Mutations at the interface between a minibinder and a bean protein

A lone tryptophan sits among threonines, serines and aspartates on a helical face of the target, a pectinesterase inhibitor domain-containing protein from Phaseolus. A 71-residue minibinder is modelled against this face. All structures and outcomes here are computed, so better and worse refer to predictions and not to measured affinities.

Target sequence: MTHHFLLLSLLFFASTFSRLVPTVTAVDASGGDTDFTRARAAVSAALDETTAAAAYLSQQTAATNKDSGNPGGGAVKDCFTNLEDAVDMIRDSLKQMQSLKPDGASGSVRFAASNVQTWMSTALTDVDTCTDGFEEVEGPLKTDISDRVAKVKKSISNALALVNGFAMTLPAN

Starting binder sequence: SREEERARRRLEREKEALERLLERAERSGEPPSPEMRARIRNILNQLRQVSGDPDFADLFERAERILREGQ

Co-folded model of the target and the binder:
Amino acid sequence: MTHHFLLLSLLFFASTFSRLVPTVTAVDASGGDTDFTRARAAVSAALDETTAAAAYLSQQTAATNKDSGNPGGGAVKDCFTNLEDAVDMIRDSLKQMQSLKPDGASGSVRFAASNVQTWMSTALTDVDTCTDGFEEVEGPLKTDISDRVAKVKKSISNALALVNGFAMTLPAN
Amino acid sequence: SREEERARRRLEREKEALERLLERAERSGEPPSPEMRARIRNILNQLRQVSGDPDFADLFERAERILREGQ
């Protein structure tokens, strides 16, 4: 019984090591810390872009509330609210990553990665929801906000992909 | 405490995001993309660990059905 445990453990380690090497031919096998650093940088960039978009929409909600010729004011305000929620989620994600030592205790690192994955997924969904209401927004405002939201979606999606990639490098519980 | 209240608010936003994701998947009529499935799974796994609320049970069933259909 004990010898079979040892054999299974060795096969598990070998399998894990093999997957890391073939998957990242442009990045070396020591990529755990590199994956984390890349993911954290992407989360920071997503925070900056989402914050900028939220600030822009904040100005537009004030303007559209007073404009009788803009029937989409409610949709713009709803989108702003979703962007604020996204900012909060991405900020919490970055804060978690900044306090984390990626080579620390396995359970602690996995718990933090799971939190970040969830909060970034929530943020991306908030931004996606923003676009659901935009069909009633008209004119150049619709185009400008839609372009800004599209950039935010790409930035969050890229950050989430890198976080998921980092999480895949972690040992199983 | 303040930390407990922040956690409850985050949980509420996570629940709302999952609901919106599932509604979007249901409206599209297409199987969810790998990215959408990953987002659903991320939120679902966390919510299952921290909620015993019966309202969540229906939400979890919807999520699991959609994840099976996306295979």
């Amino acid at each position: 019984m004990t010898h079979h445990f040892l054999l299974l453990s060795l096969l598990f380690f070998a399998s894990t090591f093999s997957r890391l090497v073939p998957t990242v031919t442009a990045v070396d096998a020591s990529g755990g810390d590199t994956d984390f650093t890349r993911a954290r940088a992407a989360v920071s960039a997503a925070l900056d872009e989402t914050t900028a978009a939220a600030a822009y929409l904040s100005q537009q909600t004030a303007a559209t509330n007073k404009d009788s010729g803009n029937p989409g004011g409610g949709a713009v305000k709803d989108c702003f609210t979703n962007l604020e929620d996204a900012v909060d989620m991405i900020r919490d994600s970055l804060k978690q990553m900044q306090s984390l030592k990626p080579d620390g205790a396995s359970g602690s690192v996995r718990f933090a990665a799971s939190n970040v994955q969830t909060w970034m997924s929530t943020a991306l969904t908030d931004v996606d929801t923003c676009t659901d209401g935009f069909e009633e927004v008209e004119g150049p405002l619709k185009t400008d906000i839609s372009d800004r939201v599209a950039k935010v979606k790409k930035s969050i999606s890229n950050a989430l992909a890198l976080v998921n990639g980092f999480a895949m490098t972690l040992p199983a519980n | 405490s303040r930390e407990e209240e922040r956690a409850r608010r985050r949980l509420e936003r996570e629940k709302e995001a999952l609901e919106r994701l599932l509604e979007r998947a249901e409206r599209s009529g297409e199987p969810p993309s790998p990215e959408m499935r990953a987002r659903i799974r991320n939120i679902l796994n966390q919510l299952r660990q921290v909620s015993g609320d019966p309202d969540f049970a229906d939400l979890f069933e919807r999520a699991e059905r959609i994840l099976r259909e996306g295979q």

In the starting design, the binder's first helix lays R10 against target M89 and the tryptophan, W119, and pairs several arginines with target aspartates. Its second helix brings R39, N42, I43 and Q46 to the surface around target T118 and S121. All mutations are in the binder, and residues numbered above 71 belong to the target. Each trial is compared with the baseline, the best design up to that point.

In trial 1, the binder bearing R10T/Q46N is predicted to stick to the target far worse than the baseline. R10 covered target M89 and W119 and formed a salt bridge with D92, while Q46 hydrogen-bonded to N115 and T118. The variant cannot be placed reliably, so its contacts are unknown. Threonine lacks arginine's reach and charge, a plausible cost, but this trial does not separate the mutations.

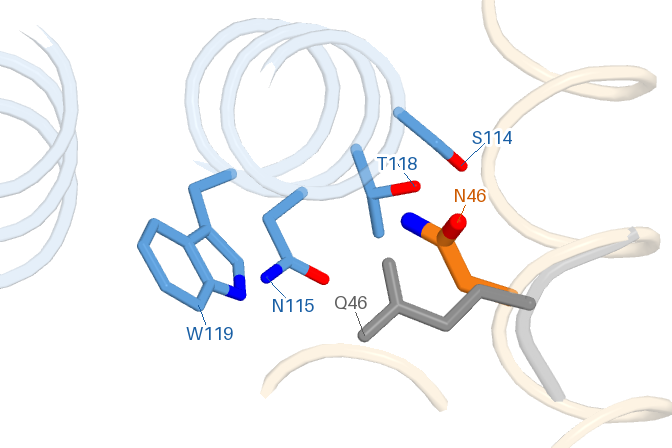
Q46N near target N115 and T118, with the variant laid onto the baseline pose, the old side chain in gray, the new one in orange and target residues in blue. Only one of the repeated predictions is pictured each time, with dashes for its possible hydrogen bonds; only those that persist from model to model count as bonds in the text.

With A17V/R20T/Q46V present in trial 2, the binder's hold is expected to loosen sharply. A17 sat against target T122 and T125, whereas V17 only grazes T125 and T129. T20 loses arginine's salt bridge to D126, and V46 touches T118 without glutamine's hydrogen bonds. The binder also shifts, and its E14, L21 and R24 lose packing, suggesting that these branched side chains together disturb how it sits.

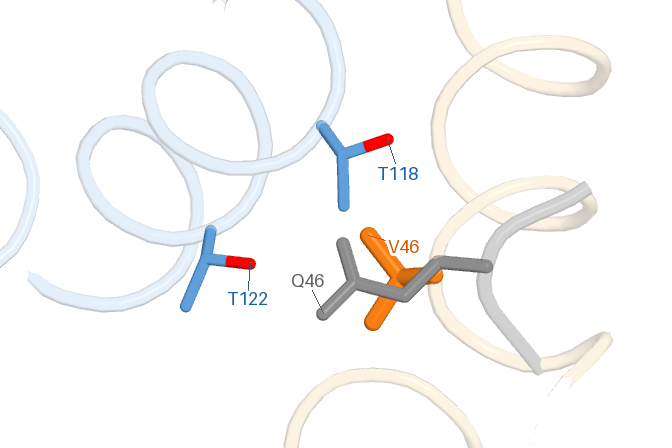
Q46V near target T118 and T122, with the old binder laid onto the new pose.

For trial 3, R6W/I43K, the computed call is far worse. R6 paired with target D92, though close to the like charge of K95, and I43 rested on T118 and S121. No dependable bound arrangement emerges. Burying a lysine charge in place of isoleucine may be costly, although the bulky tryptophan could also contribute.

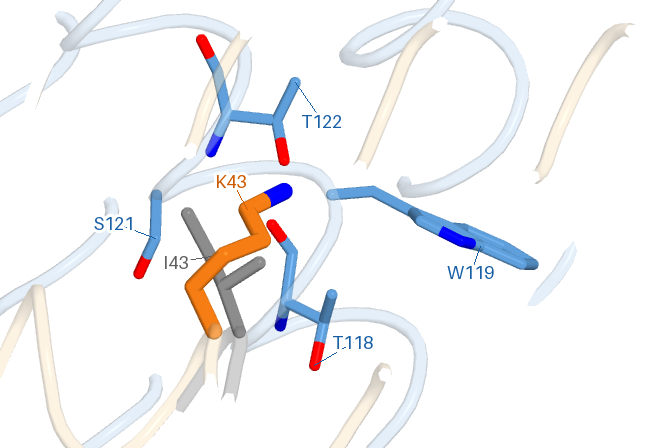
I43K near target T118, S121 and T122, with the variant laid onto the baseline pose.

In trial 4, the binder carrying R10F/E14T/A17S is modelled as binding much less well than the baseline. F10 still lies against target M89 and W119 but cannot form the salt bridge to D92. T14 loses glutamate's hydrogen bond to W119, and S17 only brushes the threonines that alanine sat against. Hydrophobic contact at position 10 appears insufficient to offset these losses.

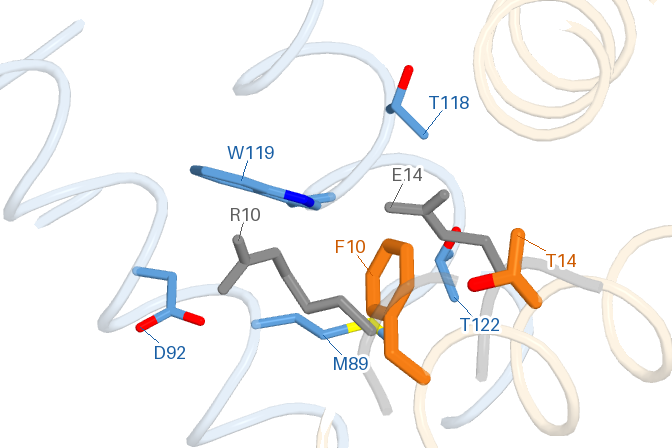
R10F/E14T near target M89, D92, W119 and T122.

Given A17L/L21F in trial 5, the predicted hold weakens greatly. A17 and L21 both met target T125, with A17 also against T122, and the variant's placement is uncertain. Both replacements add bulk where the helices approach closely, so crowding is a reasonable inference. The starting design remains the baseline.

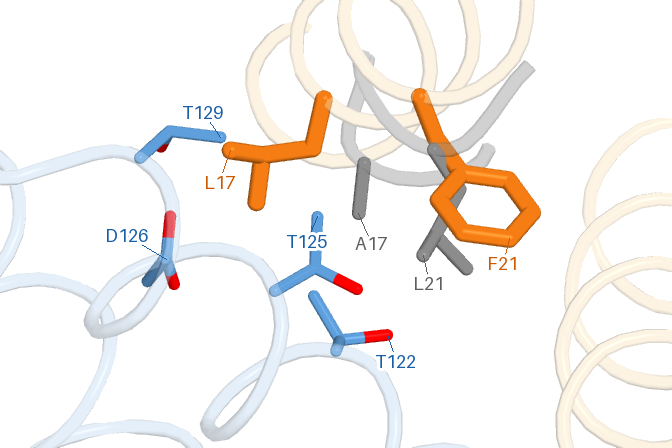
A17L/L21F near target T122, T125, D126 and T129.

For trial 6, R6H/E14S/E35D, the predicted call is better. H6 trades arginine's salt bridge with target D92 for a hydrogen bond and close contact, and the like-charge pairing with K95 disappears. S14 hydrogen-bonds to T122, replacing glutamate's contacts with T118 and W119. D35 loses the hydrogen bond to S157, while binder R10 gains packing against D92. Less repulsion at position 6 and a compact polar group at 14 may outweigh the losses, but no mutation is tested alone. All three are carried forward.

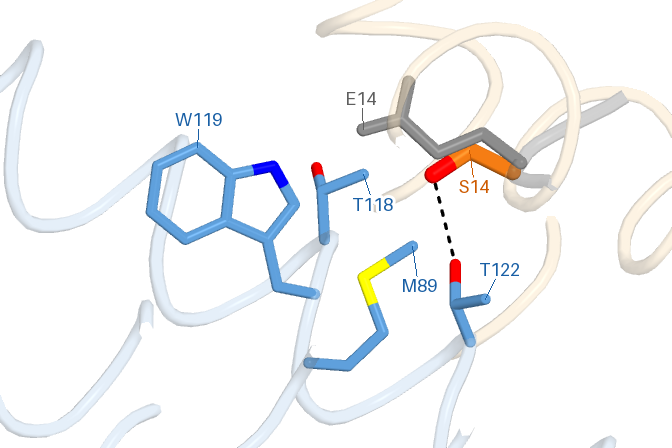
E14S near target T118, W119 and T122.

In trial 7, the binder bearing A38T/Q46N is predicted to stick better than the new baseline. N46 keeps glutamine's hydrogen bond to target N115 and its contact with T118, and adds a hydrogen bond to S114. T38 skims N164, where alanine had no steady contact, and binder V50 now meets F111. The shorter amide may let this end of the helix settle closer, though T38 could share the credit. Q46N also appeared in trial 1, which points toward R10T as the problem there, albeit in a different background. Both mutations join the baseline.

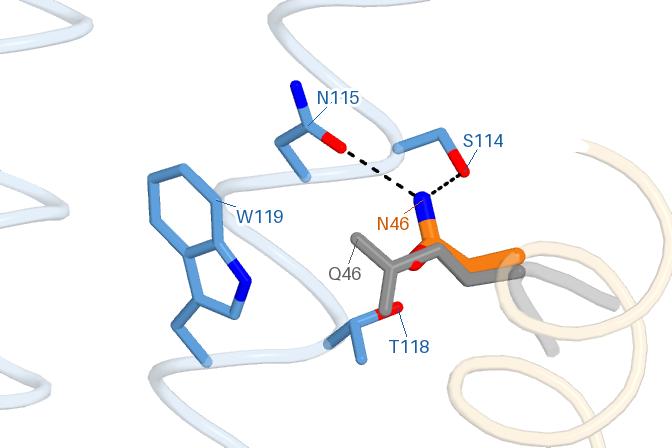
Q46N near target S114, N115 and T118.

With R10K/I43L in trial 8, the binder's hold is expected to loosen markedly. K10 retains arginine's partners and adds a salt bridge to target D88. L43, however, only grazes the surface where isoleucine fitted against T118 and S121. Binder R39 loses its contacts with S121, L124 and T125 and comes near the positive charge of K153. The damage seems to center on the second helix, although K10 cannot be excluded.

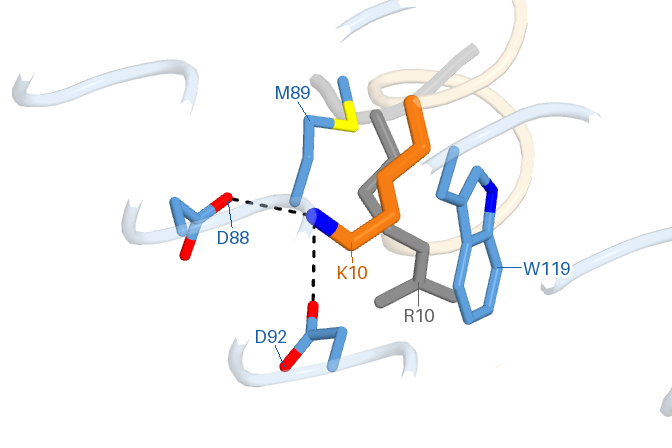
R10K near target D88, M89, D92 and W119.

Trial 9 tests R10I/A17T/R39N, and the computed verdict is far worse. I10 keeps only target W119 among arginine's partners, while T17 preserves alanine's contacts. N39 hydrogen-bonds to S121 but no longer reaches L124, T125 or D128. Losing the arginines' salt bridges to D92 and D128 probably weakens the attachment of both helices.

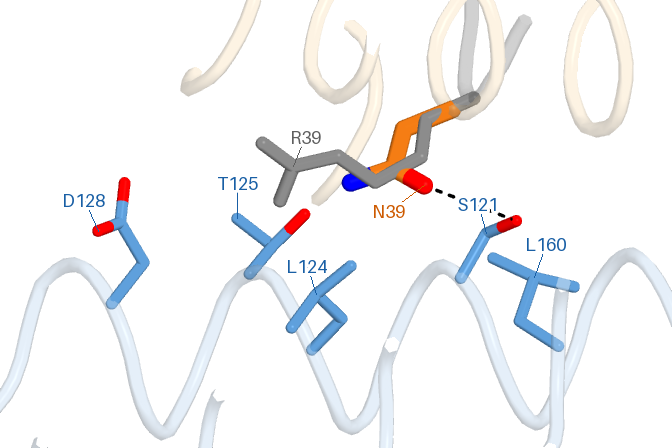
R39N near target S121, L124, T125 and D128.

In trial 10, the binder with D35A/N42R/Q49E is predicted to attach far more weakly than the baseline. D35 made only slight contact, but N42 lay against target Q117 and hydrogen-bonded with T118, S121 and N164, and Q49 rested on F111. The variant has no trustworthy pose. Arginine may be too long for asparagine's niche, and a negative charge may suit the aromatic F111 poorly.

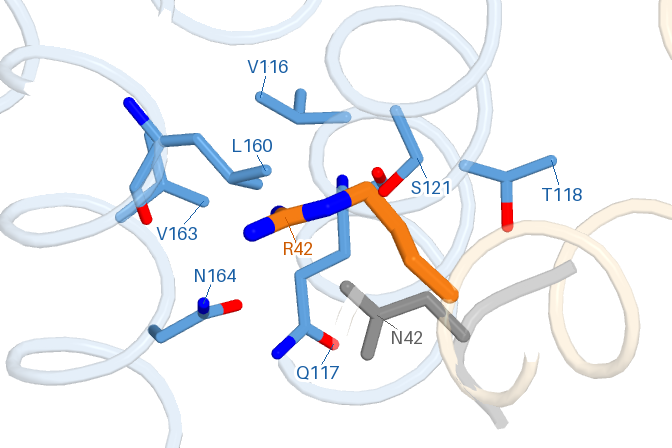
N42R near target Q117, T118, S121 and N164, with the variant laid onto the baseline pose.

When R20Q/N42R is present in trial 11, the modelled grip slackens greatly. Q20 gives up arginine's contact with target T129. R42 leaves asparagine's hydrogen bonds behind to meet L124 and pair with D128. The binder moves, bringing its R24 and R39 to target D132 and lifting A17 off T122 and T125. The new salt bridges apparently do not compensate for the lost fit.

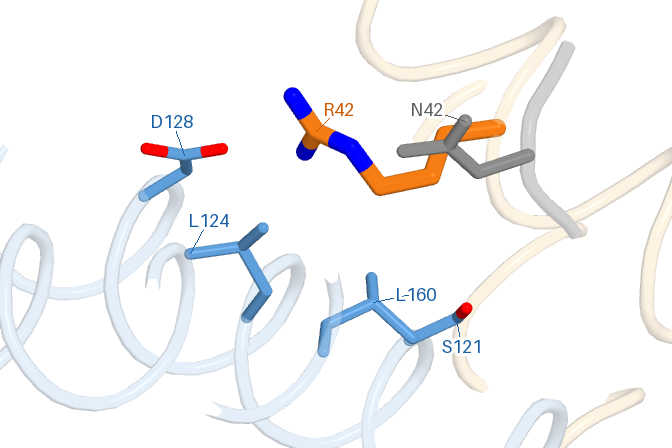
N42R near target S121, L124 and D128, with the old binder laid onto the new pose.

For trial 12, I43V/Q49I, the prediction is far worse. I43 contacted target T118 and S121 and Q49 contacted F111, but their replacements cannot be located with confidence. Valine may leave a gap, or the branched I49 may fit poorly beside F111. The known contacts do not explain so large an effect.

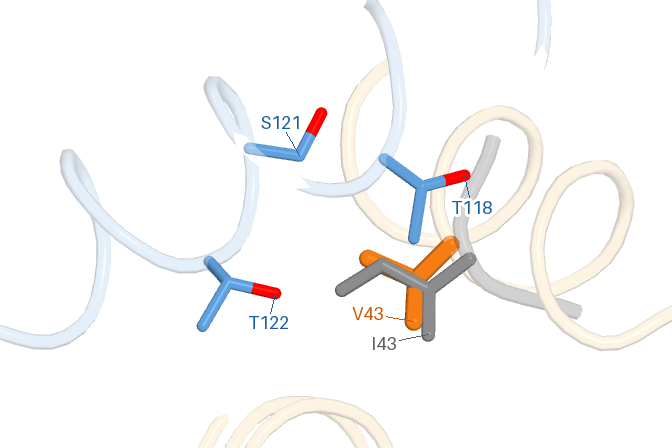
I43V near target T118, S121 and T122, with the variant laid onto the baseline pose.

In trial 13, the binder bearing R24A/I43L/N46Q is expected to stick much worse than the baseline. Alanine removes the charge that paired with target D128, leucine reshapes the side chain facing T118 and S121, and glutamine lengthens the amide that bonded to S114 and N115. Without a reliable pose, any of these could be responsible, though I43L again accompanies a large predicted loss.

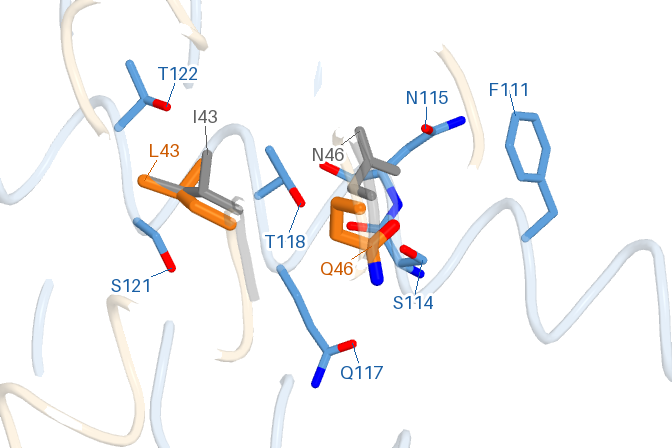
I43L/N46Q near target S114, N115, T118 and S121, with the variant laid onto the baseline pose.

With S14R/N42H/N46F in trial 14, the predicted hold loosens severely. All three original side chains were small and polar, with hydrogen-bond partners that included target T122, S121 and N115, respectively. The variant finds no well-defined position. Its larger side chains probably crowd these sites, and phenylalanine cannot replace an amide's hydrogen bonds.

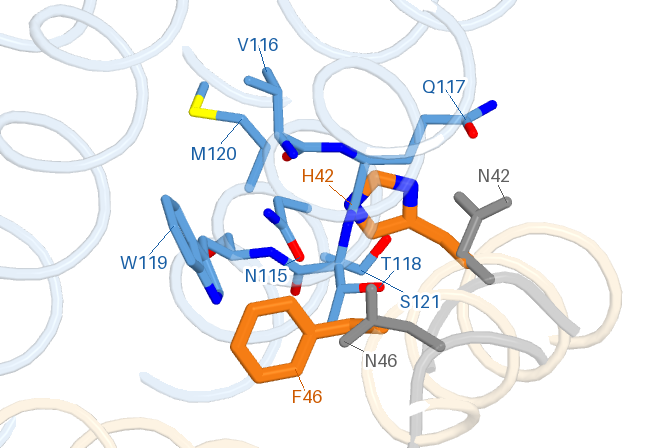
N42H/N46F near target N115, Q117, T118 and S121, with the variant laid onto the baseline pose.

For trial 15, R10Q/D35P/R39A, the computed call is far worse. Q10 still covers target M89 and W119, but offers D92 a hydrogen bond in place of a salt bridge. P35 stays as peripheral as aspartate was. A39 keeps only S121, losing L124, T125 and D128, while binder M36 gains contact with T125. As in trial 9, removing both arginines is the likely cost.

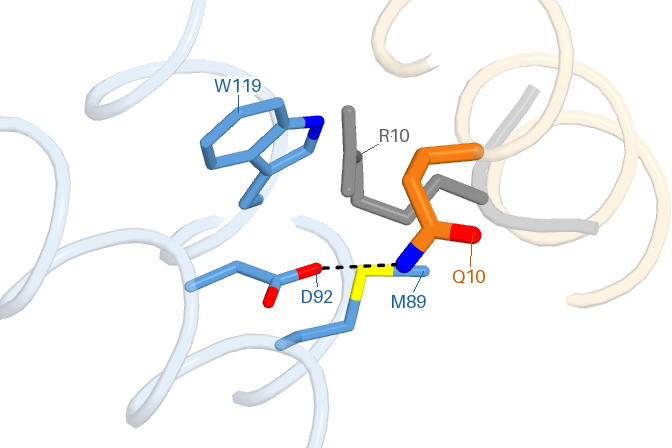
R10Q near target M89, D92 and W119.

In trial 16, the binder carrying A17Q/N46R is predicted to bind far less well than the baseline. A17 fitted against target T122 and T125, and N46 hydrogen-bonded to S114 and N115. The new contacts are unknown because the pose is unresolved. Long side chains at these close approaches plausibly hold the helices away from the target.

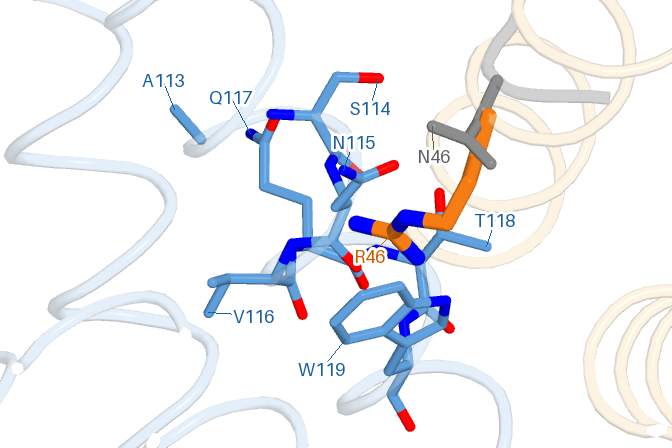
N46R near target S114, N115 and T118, with the variant laid onto the baseline pose.

The best design overall comes from trial 7. It carries R6H/E14S/E35D/A38T/Q46N and is predicted to bind far better than the starting design.

Final binder sequence: SREEEHARRRLERSKEALERLLERAERSGEPPSPDMRTRIRNILNNLRQVSGDPDFADLFERAERILREGQ

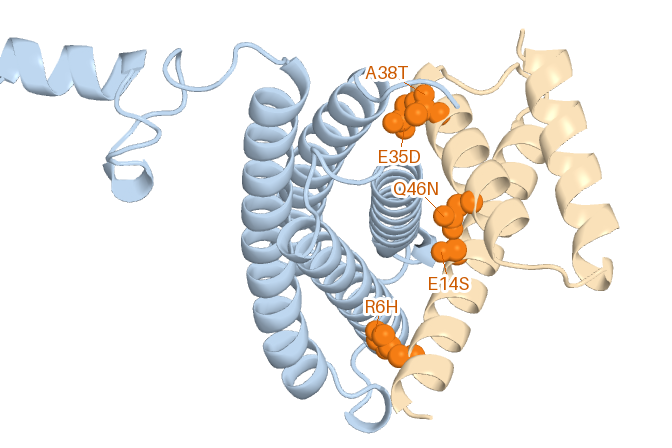
The final complex, with the target in pale blue, the binder in pale orange and the side chains that differ from the start as orange spheres.

Because mutations always come in groups, the preferences of single positions are inferred. The predictions favor binder arginines that combine packing with a salt bridge: R10 across target M89 and W119 to D92, and R39 across S121 and L124 to D128. Binder R13 and R24 supply further charge pairing. Along the target's serines and threonines, the favored binder residues are alanine at 17, isoleucine at 43, and short hydrogen-bonding side chains, with serine at 14 and asparagine at 42 and 46. At the edges, binder H6 meets target D92 without crowding K95 with positive charge, and binder Q49 and V50 cover target F111.

The predictions disfavor added bulk at binder positions 17, 42 and 46, replacement of the arginines at 10 and 39, and even conservative changes at 43. They favor a binder that keeps both helices closely seated, with compact side chains in the middle of the site and long positive ones reaching the surrounding aspartates.